# Shaping a minibinder against a DUF1488 protein

The binder covers a patch where an acidic loop runs into a helix on a DUF1488 domain-containing protein from Paraburkholderia. The loop offers aspartates followed by small residues, and the helix presents alanines, a glutamate and a tyrosine. Every structure and every effect on binding described here comes from computational prediction, not from measurement.

Target sequence: MLFSLMLGFPGQGGDMTRNTVWSVLDESMSMAIKFKLEVDGVVHDAKISYEALRDHFGADDAAGSEEAAFYANADRIRDVAAAKVVRGERDPITMRSRDF

Starting binder, 86 residues: MSEEDVRELLKILRDAKEMIEKGGLKLNEVYHAIAEKYDMPKIVRTLFHLVMRDLFRAELNIGPEEARRRLDEYIRELEEMLRAMQ

Predicted starting complex, target first:
């Protein structure tokens, strides 16, 4: 908003409709993608297995497939991670195929 | 990589550009639409995923205009490759 820019508020230059996940890391050695999310003002570490990405989000064995599938489905993956946080699971919030 | 593979990937990336510019689709919607629409040979599917990963990274880290610029650049590069093969 123009008002926020005039007042010098940080963070108003971003797209408010964008993904709420960040620090995305494709960690092939652990066969998982790590990321961060925020729930109720608290930042959490999370990860999702390649198995879950392949079983539910269309990833396959082609190079780059898991990370692309993650981005394409980030809203749903974030929602599942947030529900686990609300249920009291501790970091890293770990998602497997059965969580979907 | 065969001439046929280059043609197929070029067709797919041109379709993706049209989905964005004329269809108003976001990158995640483009990814899903392409995956549903095309039965890609493995080499083409691999390259598509690598391109899409780069576009997603660009959008997240820089912005949607950079992702669009990179898509145009991939298309131009494939066009040049195809000309060199003919």
């Amino acid at each position: 908003m123009l008002f926020s820019l005039m007042l010098g508020f940080p963070g108003q230059g971003g797209d408010m409709t964008r993904n709420t996940v960040w620090s995305v890391l494709d960690e092939s050695m652990s066969m998982a993608i790590k990321f961060k999310l925020e729930v109720d003002g608290v930042v959490h570490d999370a990860k999702i297995s390649y198995e879950a990405l392949r079983d539910h989000f269309g990833a396959d064995d082609a190079a780059g497939s898991e990370e692309a599938a993650f981005y394409a489905n980030a809203d749903r993956i974030r929602d599942v991670a947030a529900a686990k946080v609300v249920r009291g699971e501790r970091d890293p919030i770990t998602m497997r195929s059965r969580d979907f | 990589m065969s001439e046929e593979d280059v043609r197929e990937l070029l067709k797919i990336l041109r379709d993706a550009k049209e989905m964005i510019e004329k269809g108003g689709l976001k990158l995640n919607e483009v990814y899903h639409a392409i995956a549903e629409k095309y039965d890609m040979p493995k080499i083409v599917r691999t390259l598509f995923h690598l391109v899409m990963r780069d576009l997603f990274r660009a959008e997240l880290n820089i912005g949607p205009e950079e992702a669009r610029r990179r898509l145009d650049e991939y298309i131009r590069e494939l066009e040049e490759m195809l000309r060199a093969m003919q």

Binder helix 2 lies against target A68, A69, A72 and N73, while helix 3 runs from target D60 to target A72. Below, target residues are labelled as such, and all others belong to the binder.

## Design 1: R45->G + E59->K + L60->V

These substitutions all fall in helix 3. R45 forms a salt bridge with target D60, L60 grazes target V21, V24 and Y71, and E59 has no lasting partner. The design is predicted to bind far worse than the start, which remains the running best.

No reliable arrangement of the complex emerges, so there are no new contacts to read. Glycine cannot form the salt bridge and tends to loosen helices, but the other substitutions may share the blame.

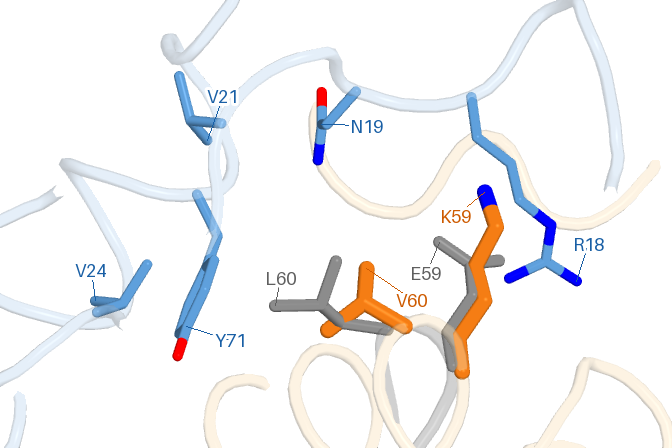
L60->V and E59->K are overlaid on the earlier pose near target R18, N19, V21, V24 and Y71, with old side chains gray, new ones orange and target residues blue. Each close-up shows one of several predicted models, with close polar atoms joined by dashes; the text goes by what most predictions agree on, which may be fewer bonds.

## Design 2: L50->K + E59->M

In helix 3, L50 rests on target A63, while E59 makes no regular contact. The pair is predicted to destabilize the complex severely and is dropped.

Again the binder cannot be placed with confidence. Lysine's charge may be a poor match for an alanine's methyl group, although E59 changes both here and in design 1 and cannot be ruled out.

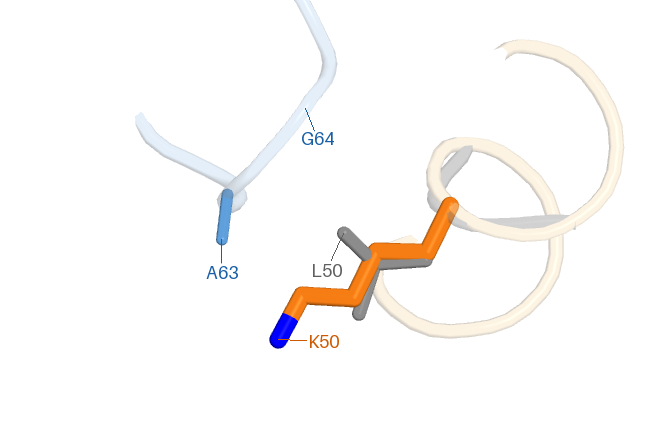
L50->K is overlaid on the earlier pose beside target A63 and G64.

## Design 3: D39->K + M52->F + E77->W

D39 sits in a loop, M52 in helix 3 and E77 in helix 4, and none consistently touches the target. This design is predicted to bind better and becomes the running best.

The new side chains make no lasting contacts either. The binder shifts, N28 gains a hydrogen bond to the backbone of target A72, and R45 stops packing against target D60 but forms salt bridges with both target D60 and D61. The benefit may be indirect, and the contacts do not reveal which substitution provides it.

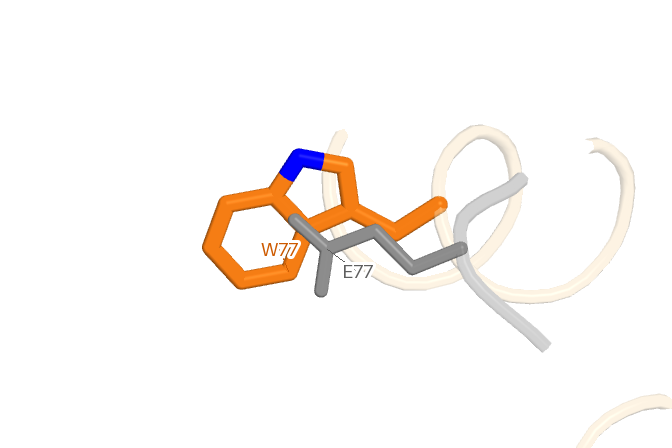
E77->W is shown with no target residue near enough to draw.

## Design 4: R45->K + L60->F

R45 now pairs with target D60 and D61, and L60 brushes target T20, V21, V24 and Y71. With both replaced, the design is predicted to bind far worse, and the running best stands.

In a shifted pose, K45 bridges only to target D60, while F60 lies against target Y71 and A74. Lysine keeps the charge but lacks arginine's broad guanidinium group, which may be needed to span both aspartates. The bulkier ring at position 60 could also contribute.

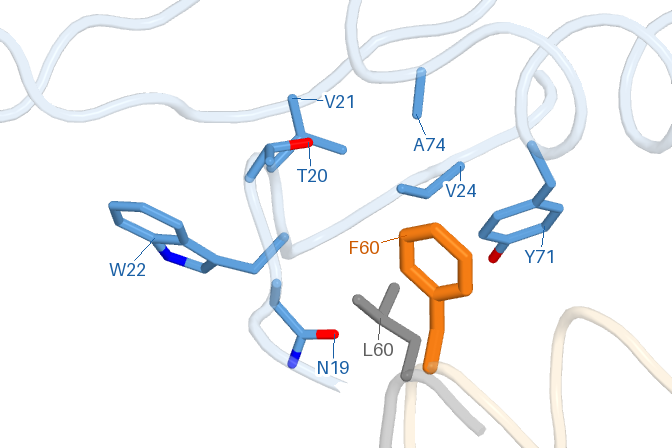
L60->F is shown among target T20, V21, V24, Y71 and A74.

## Design 5: D15->E + A35->K

Neither D15 in helix 1 nor A35 in helix 2 has a steady partner on the target. Replacing them is predicted to stabilize the complex, and both substitutions join the running best.

The pose adjusts, and K35 forms a hydrogen bond to the backbone of target G58 and a salt bridge with target D60. E15 stays out of the interface. A long, positive side chain reaching the acidic loop is the likelier explanation, though it is not tested alone.

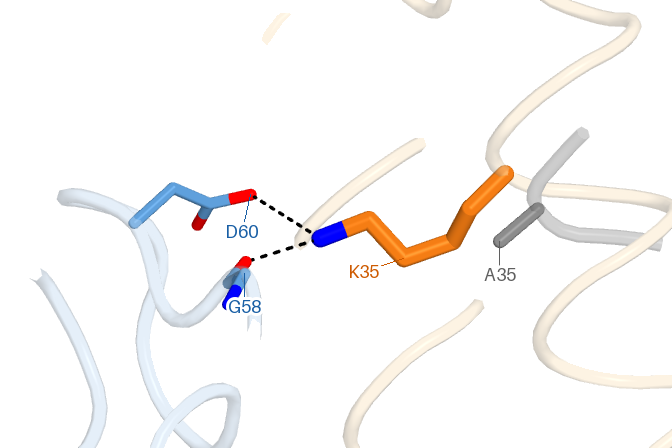
A35->K appears beside target G58 and D60.

## Design 6: R45->Y

In the running best, R45 lies against target D60 and A62 and forms salt bridges with target D60 and D61. The tyrosine version is predicted to bind worse and is set aside.

Y45 keeps the packing and hydrogen-bonds to target D60, but a neutral side chain cannot make salt bridges. The binder also moves: K35 loses its bridge to target D60, K42 leaves target D61, and T46 leaves target A63. A hydrogen bond seems a poor exchange for charge pairing here.

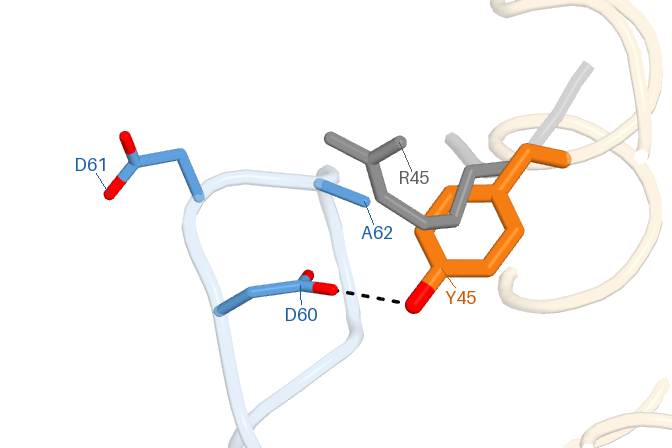
R45->Y is shown with target D60, D61 and A62.

## Design 7: R53->Y + F56->M

Both residues project from helix 3, R53 onto target E67 and F56 onto target A68, Y71 and A72. Together the substitutions are predicted to destabilize the complex, so neither is kept.

Y53 spreads over target E67, A68 and Y71, and M56 retains the phenylalanine's partners. As the pose shifts, however, R57 loses its salt bridge with target E67 and H32 its hydrogen bond to the backbone of target A72. The added packing apparently fails to repay these polar losses.

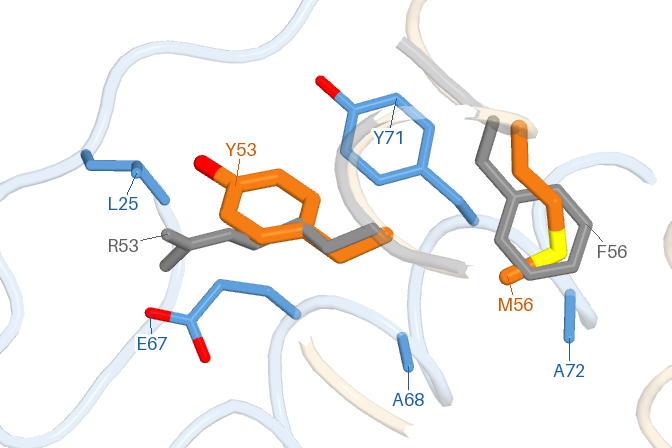
F56->M and R53->Y are shown near target E67, A68, Y71 and A72, with the old binder overlaid on the new pose.

## Design 8: R45->H

Histidine replaces the arginine that pairs with target D60 and D61. The result is predicted to bind worse, and R45 stays.

H45 behaves much like tyrosine, hydrogen-bonding to target D60 and lying against target D60 and A62, with the same losses at K35, K42 and T46. Histidine is shorter than arginine and mostly uncharged at neutral pH, which probably leaves the aspartates less well matched.

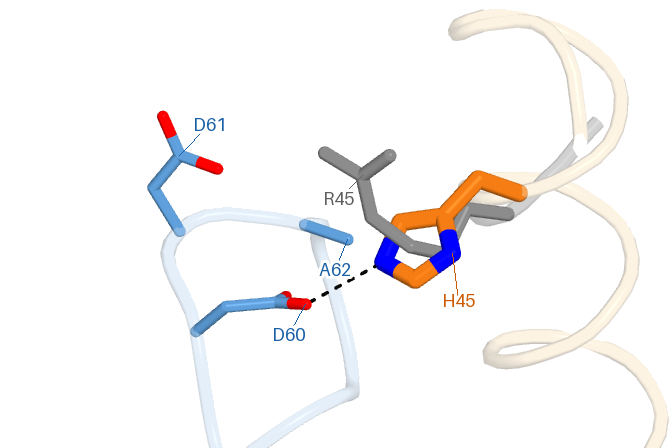
R45->H appears next to target D60, D61 and A62.

## Design 9: L25->F + P41->S + R45->K

L25 and P41 are loop residues without regular target contacts, while R45 bridges to target D60 and D61. This combination is predicted to destabilize the complex and is not carried forward.

F25 and S41 find no partners. K45 holds target D60 and A62 but, as in design 4, misses target D61. This suggests that positive charge alone is insufficient, although the loop substitutions could matter too.

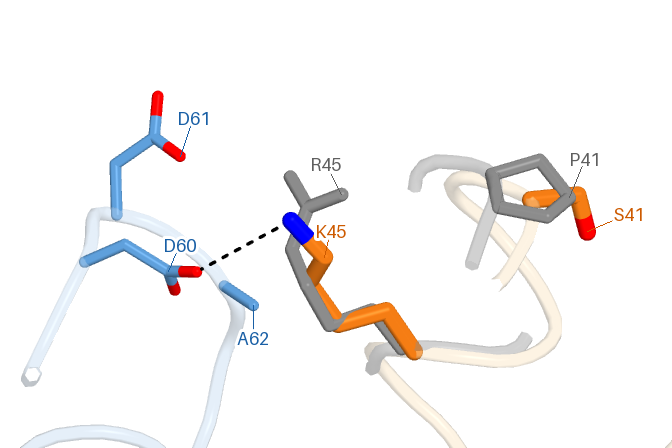
R45->K and P41->S are shown with target D60, D61 and A62.

## Design 10: H49->I

H49, in helix 3, hydrogen-bonds to target D60 and sits against target G64 and S65. With isoleucine here, the design is predicted to bind better and takes over as the running best.

I49 gives up the hydrogen bond but still covers target G64 and S65, and R53 now also reaches target G64. Some packing by K42, R45 and T46 on the target loop is lost. A compact nonpolar side chain may fit these small residues more snugly, though the contacts alone do not explain the gain.

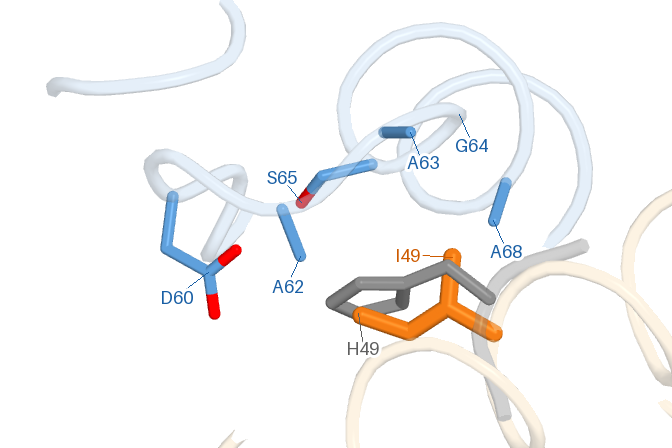
H49->I is shown among target D60, A62, A63, G64, S65 and A68.

## Design 11: K35->H + R57->Y + P64->L

K35 hydrogen-bonds to the backbone of target G58. R57, in helix 3, pairs with target E67 and leans on target Y71, while P64 in helix 4 has no steady contact. The substitutions are predicted to destabilize the complex greatly and are discarded.

H35 no longer engages the target, Y57 only skims target Y71, and L64 adds no contact. R45 also loses its bridge to target D61. Removing positive charges opposite an acidic surface is a plausible cause.

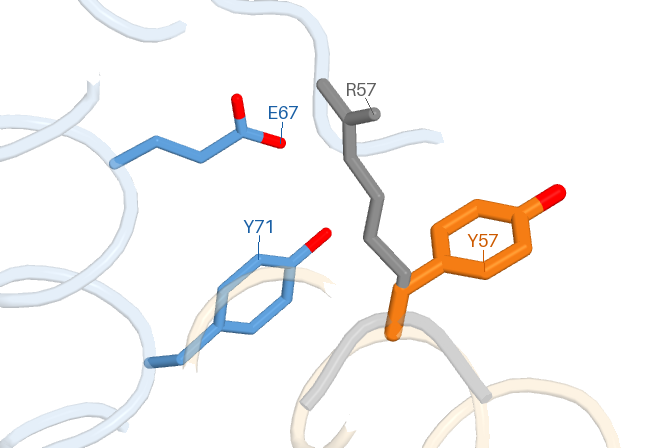
R57->Y appears beside target E67 and Y71.

## Design 12: F56->L

The ring of F56 covers target A68, Y71 and A72. The leucine version is predicted to bind worse, leaving the running best unchanged.

L56 keeps target Y71 and A72 but loses target A68, and H32 loses its hydrogen bonds to target A72 and N73. The broad ring probably both fills this patch and helps keep helix 2 seated, which would also fit the loss at H32 in design 7.

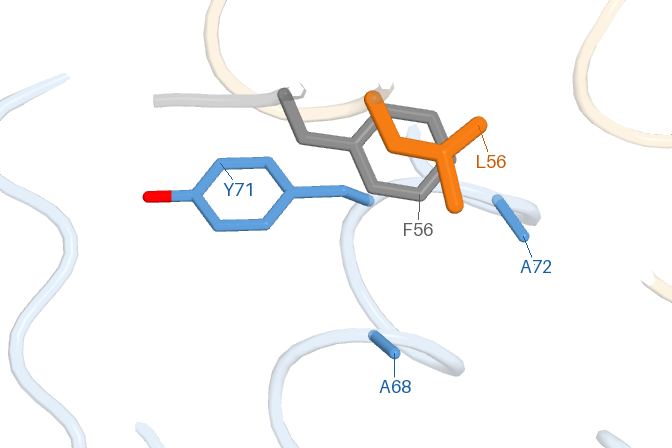
F56->L is shown against target A68, Y71 and A72.

## Design 13: R57->S

This substitution alters only R57, the partner of target E67 and Y71. It is predicted to destabilize the complex sharply, so the arginine is retained.

S57 still touches target Y71, but the salt bridge is gone and F56 slips off target A68. Position 57 appears to need both length and positive charge, consistent with the tyrosine in design 11.

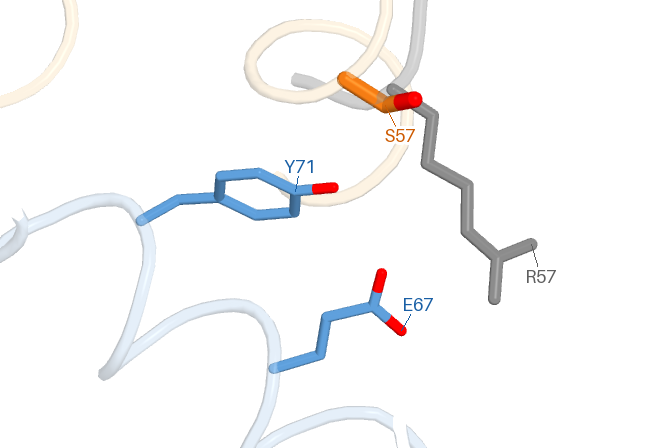
R57->S is shown with target E67 and Y71.

## Design 14: A33->R + I49->K + L60->F

A33 in helix 2 has no regular partner, I49 covers target G64 and S65, and L60 rests on target Y71. The design is predicted to bind far worse and is dropped.

K49 gains a salt bridge with target D60 and a hydrogen bond to target S65, F60 meets target Y71 and A74, and R33 remains unengaged. Meanwhile R53 loses its salt bridge with target E67. Partly burying a lysine may cost more than its new bonds return, but L60->F, shared with design 4, is also suspect.

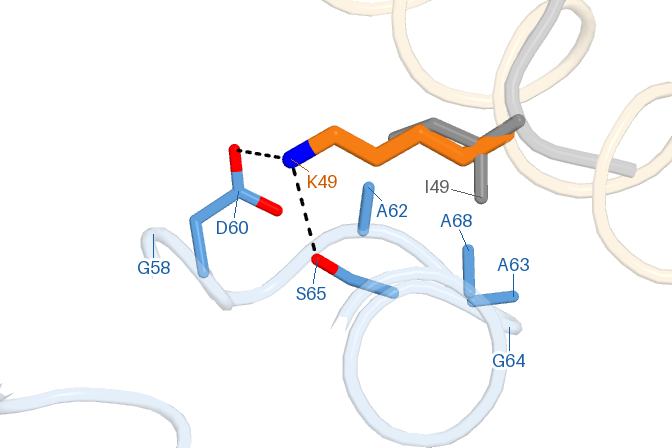
I49->K appears among target G58, D60, A62, A63, G64, S65 and A68.

## Design 15: R53->K + F56->Y

R53 lies against target G64 and pairs with target E67, and F56 covers target A68, Y71 and A72. These chemically conservative substitutions are predicted to destabilize the complex strongly, and the running best holds.

K53 touches target E67 without a salt bridge, and Y56 loses target A68. Farther away, R45 releases target D61 and L60 leaves target Y71. Lysine's shorter reach, tyrosine's added hydroxyl, or both may disturb how helix 3 sits.

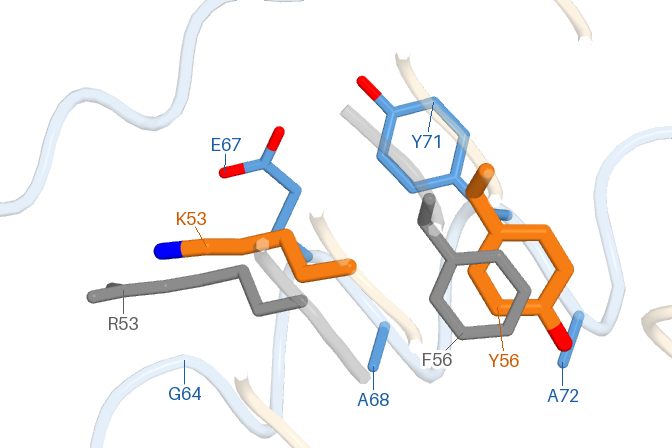
F56->Y and R53->K are shown with target G64, E67, A68, Y71 and A72.

## Design 16: K35->T + R45->E

Both residues face the acidic loop, K35 at target G58 and R45 at target D60 and D61. The new design is predicted to bind far worse and is not kept.

T35 makes no lasting contact, and E45 places a negative charge close to target D60. Turning attraction into repulsion is the likely problem, perhaps compounded by the lost backbone hydrogen bond.

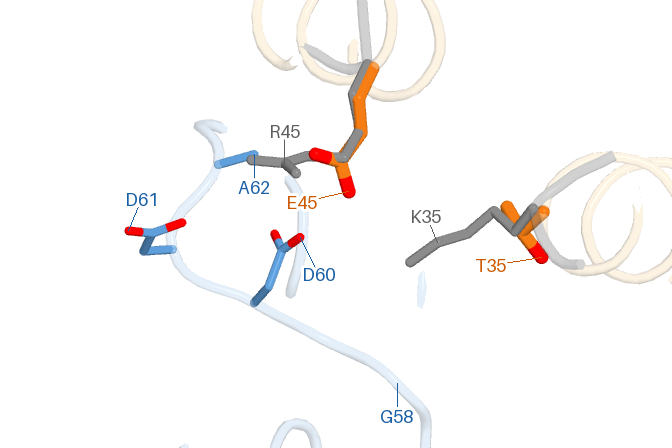
R45->E and K35->T appear near target G58, D60, D61 and A62.

## What this target wants from a binder

The overall best is design 10, which carries D15->E + A35->K + D39->K + H49->I + M52->F + E77->W. It is predicted to bind far better than the start, and its interface is modelled with confidence.

Final sequence: MSEEDVRELLKILREAKEMIEKGGLKLNEVYHAIKEKYKMPKIVRTLFILVFRDLFRAELNIGPEEARRRLDEYIRWLEEMLRAMQ

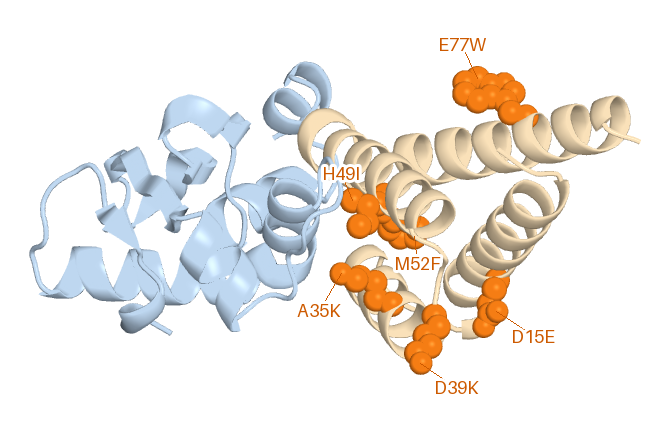
The whole final complex shows the target in pale blue and the binder in pale orange, with side chains that differ from the start as orange spheres.

The predictions favor long, positive side chains opposite the target's acidic residues. The clearest cases are arginine at position 45, spanning target D60 and D61, and arginine at position 57, pairing with target E67. R53 at target E67 and K35 at the backbone of target G58 also look useful, though each is tested only alongside other substitutions.

Among these charges, the predictions favor well-fitted nonpolar side chains: isoleucine at position 49 over target G64 and S65, and phenylalanine at position 56 across target A68, Y71 and A72. L50 and L60 add packing, while N28, Y31 and H32, which are never varied, meet the target helix.

They argue against neutral or acidic residues at position 45, an uncharged residue at 57 and a smaller side chain at 56. With less certainty, they also disfavor lysine at 45, 49, 50 or 53, tyrosine at 53 or 56, and phenylalanine at 60. New contacts are best judged by what they displace, since several designs gain them and are still predicted to bind worse.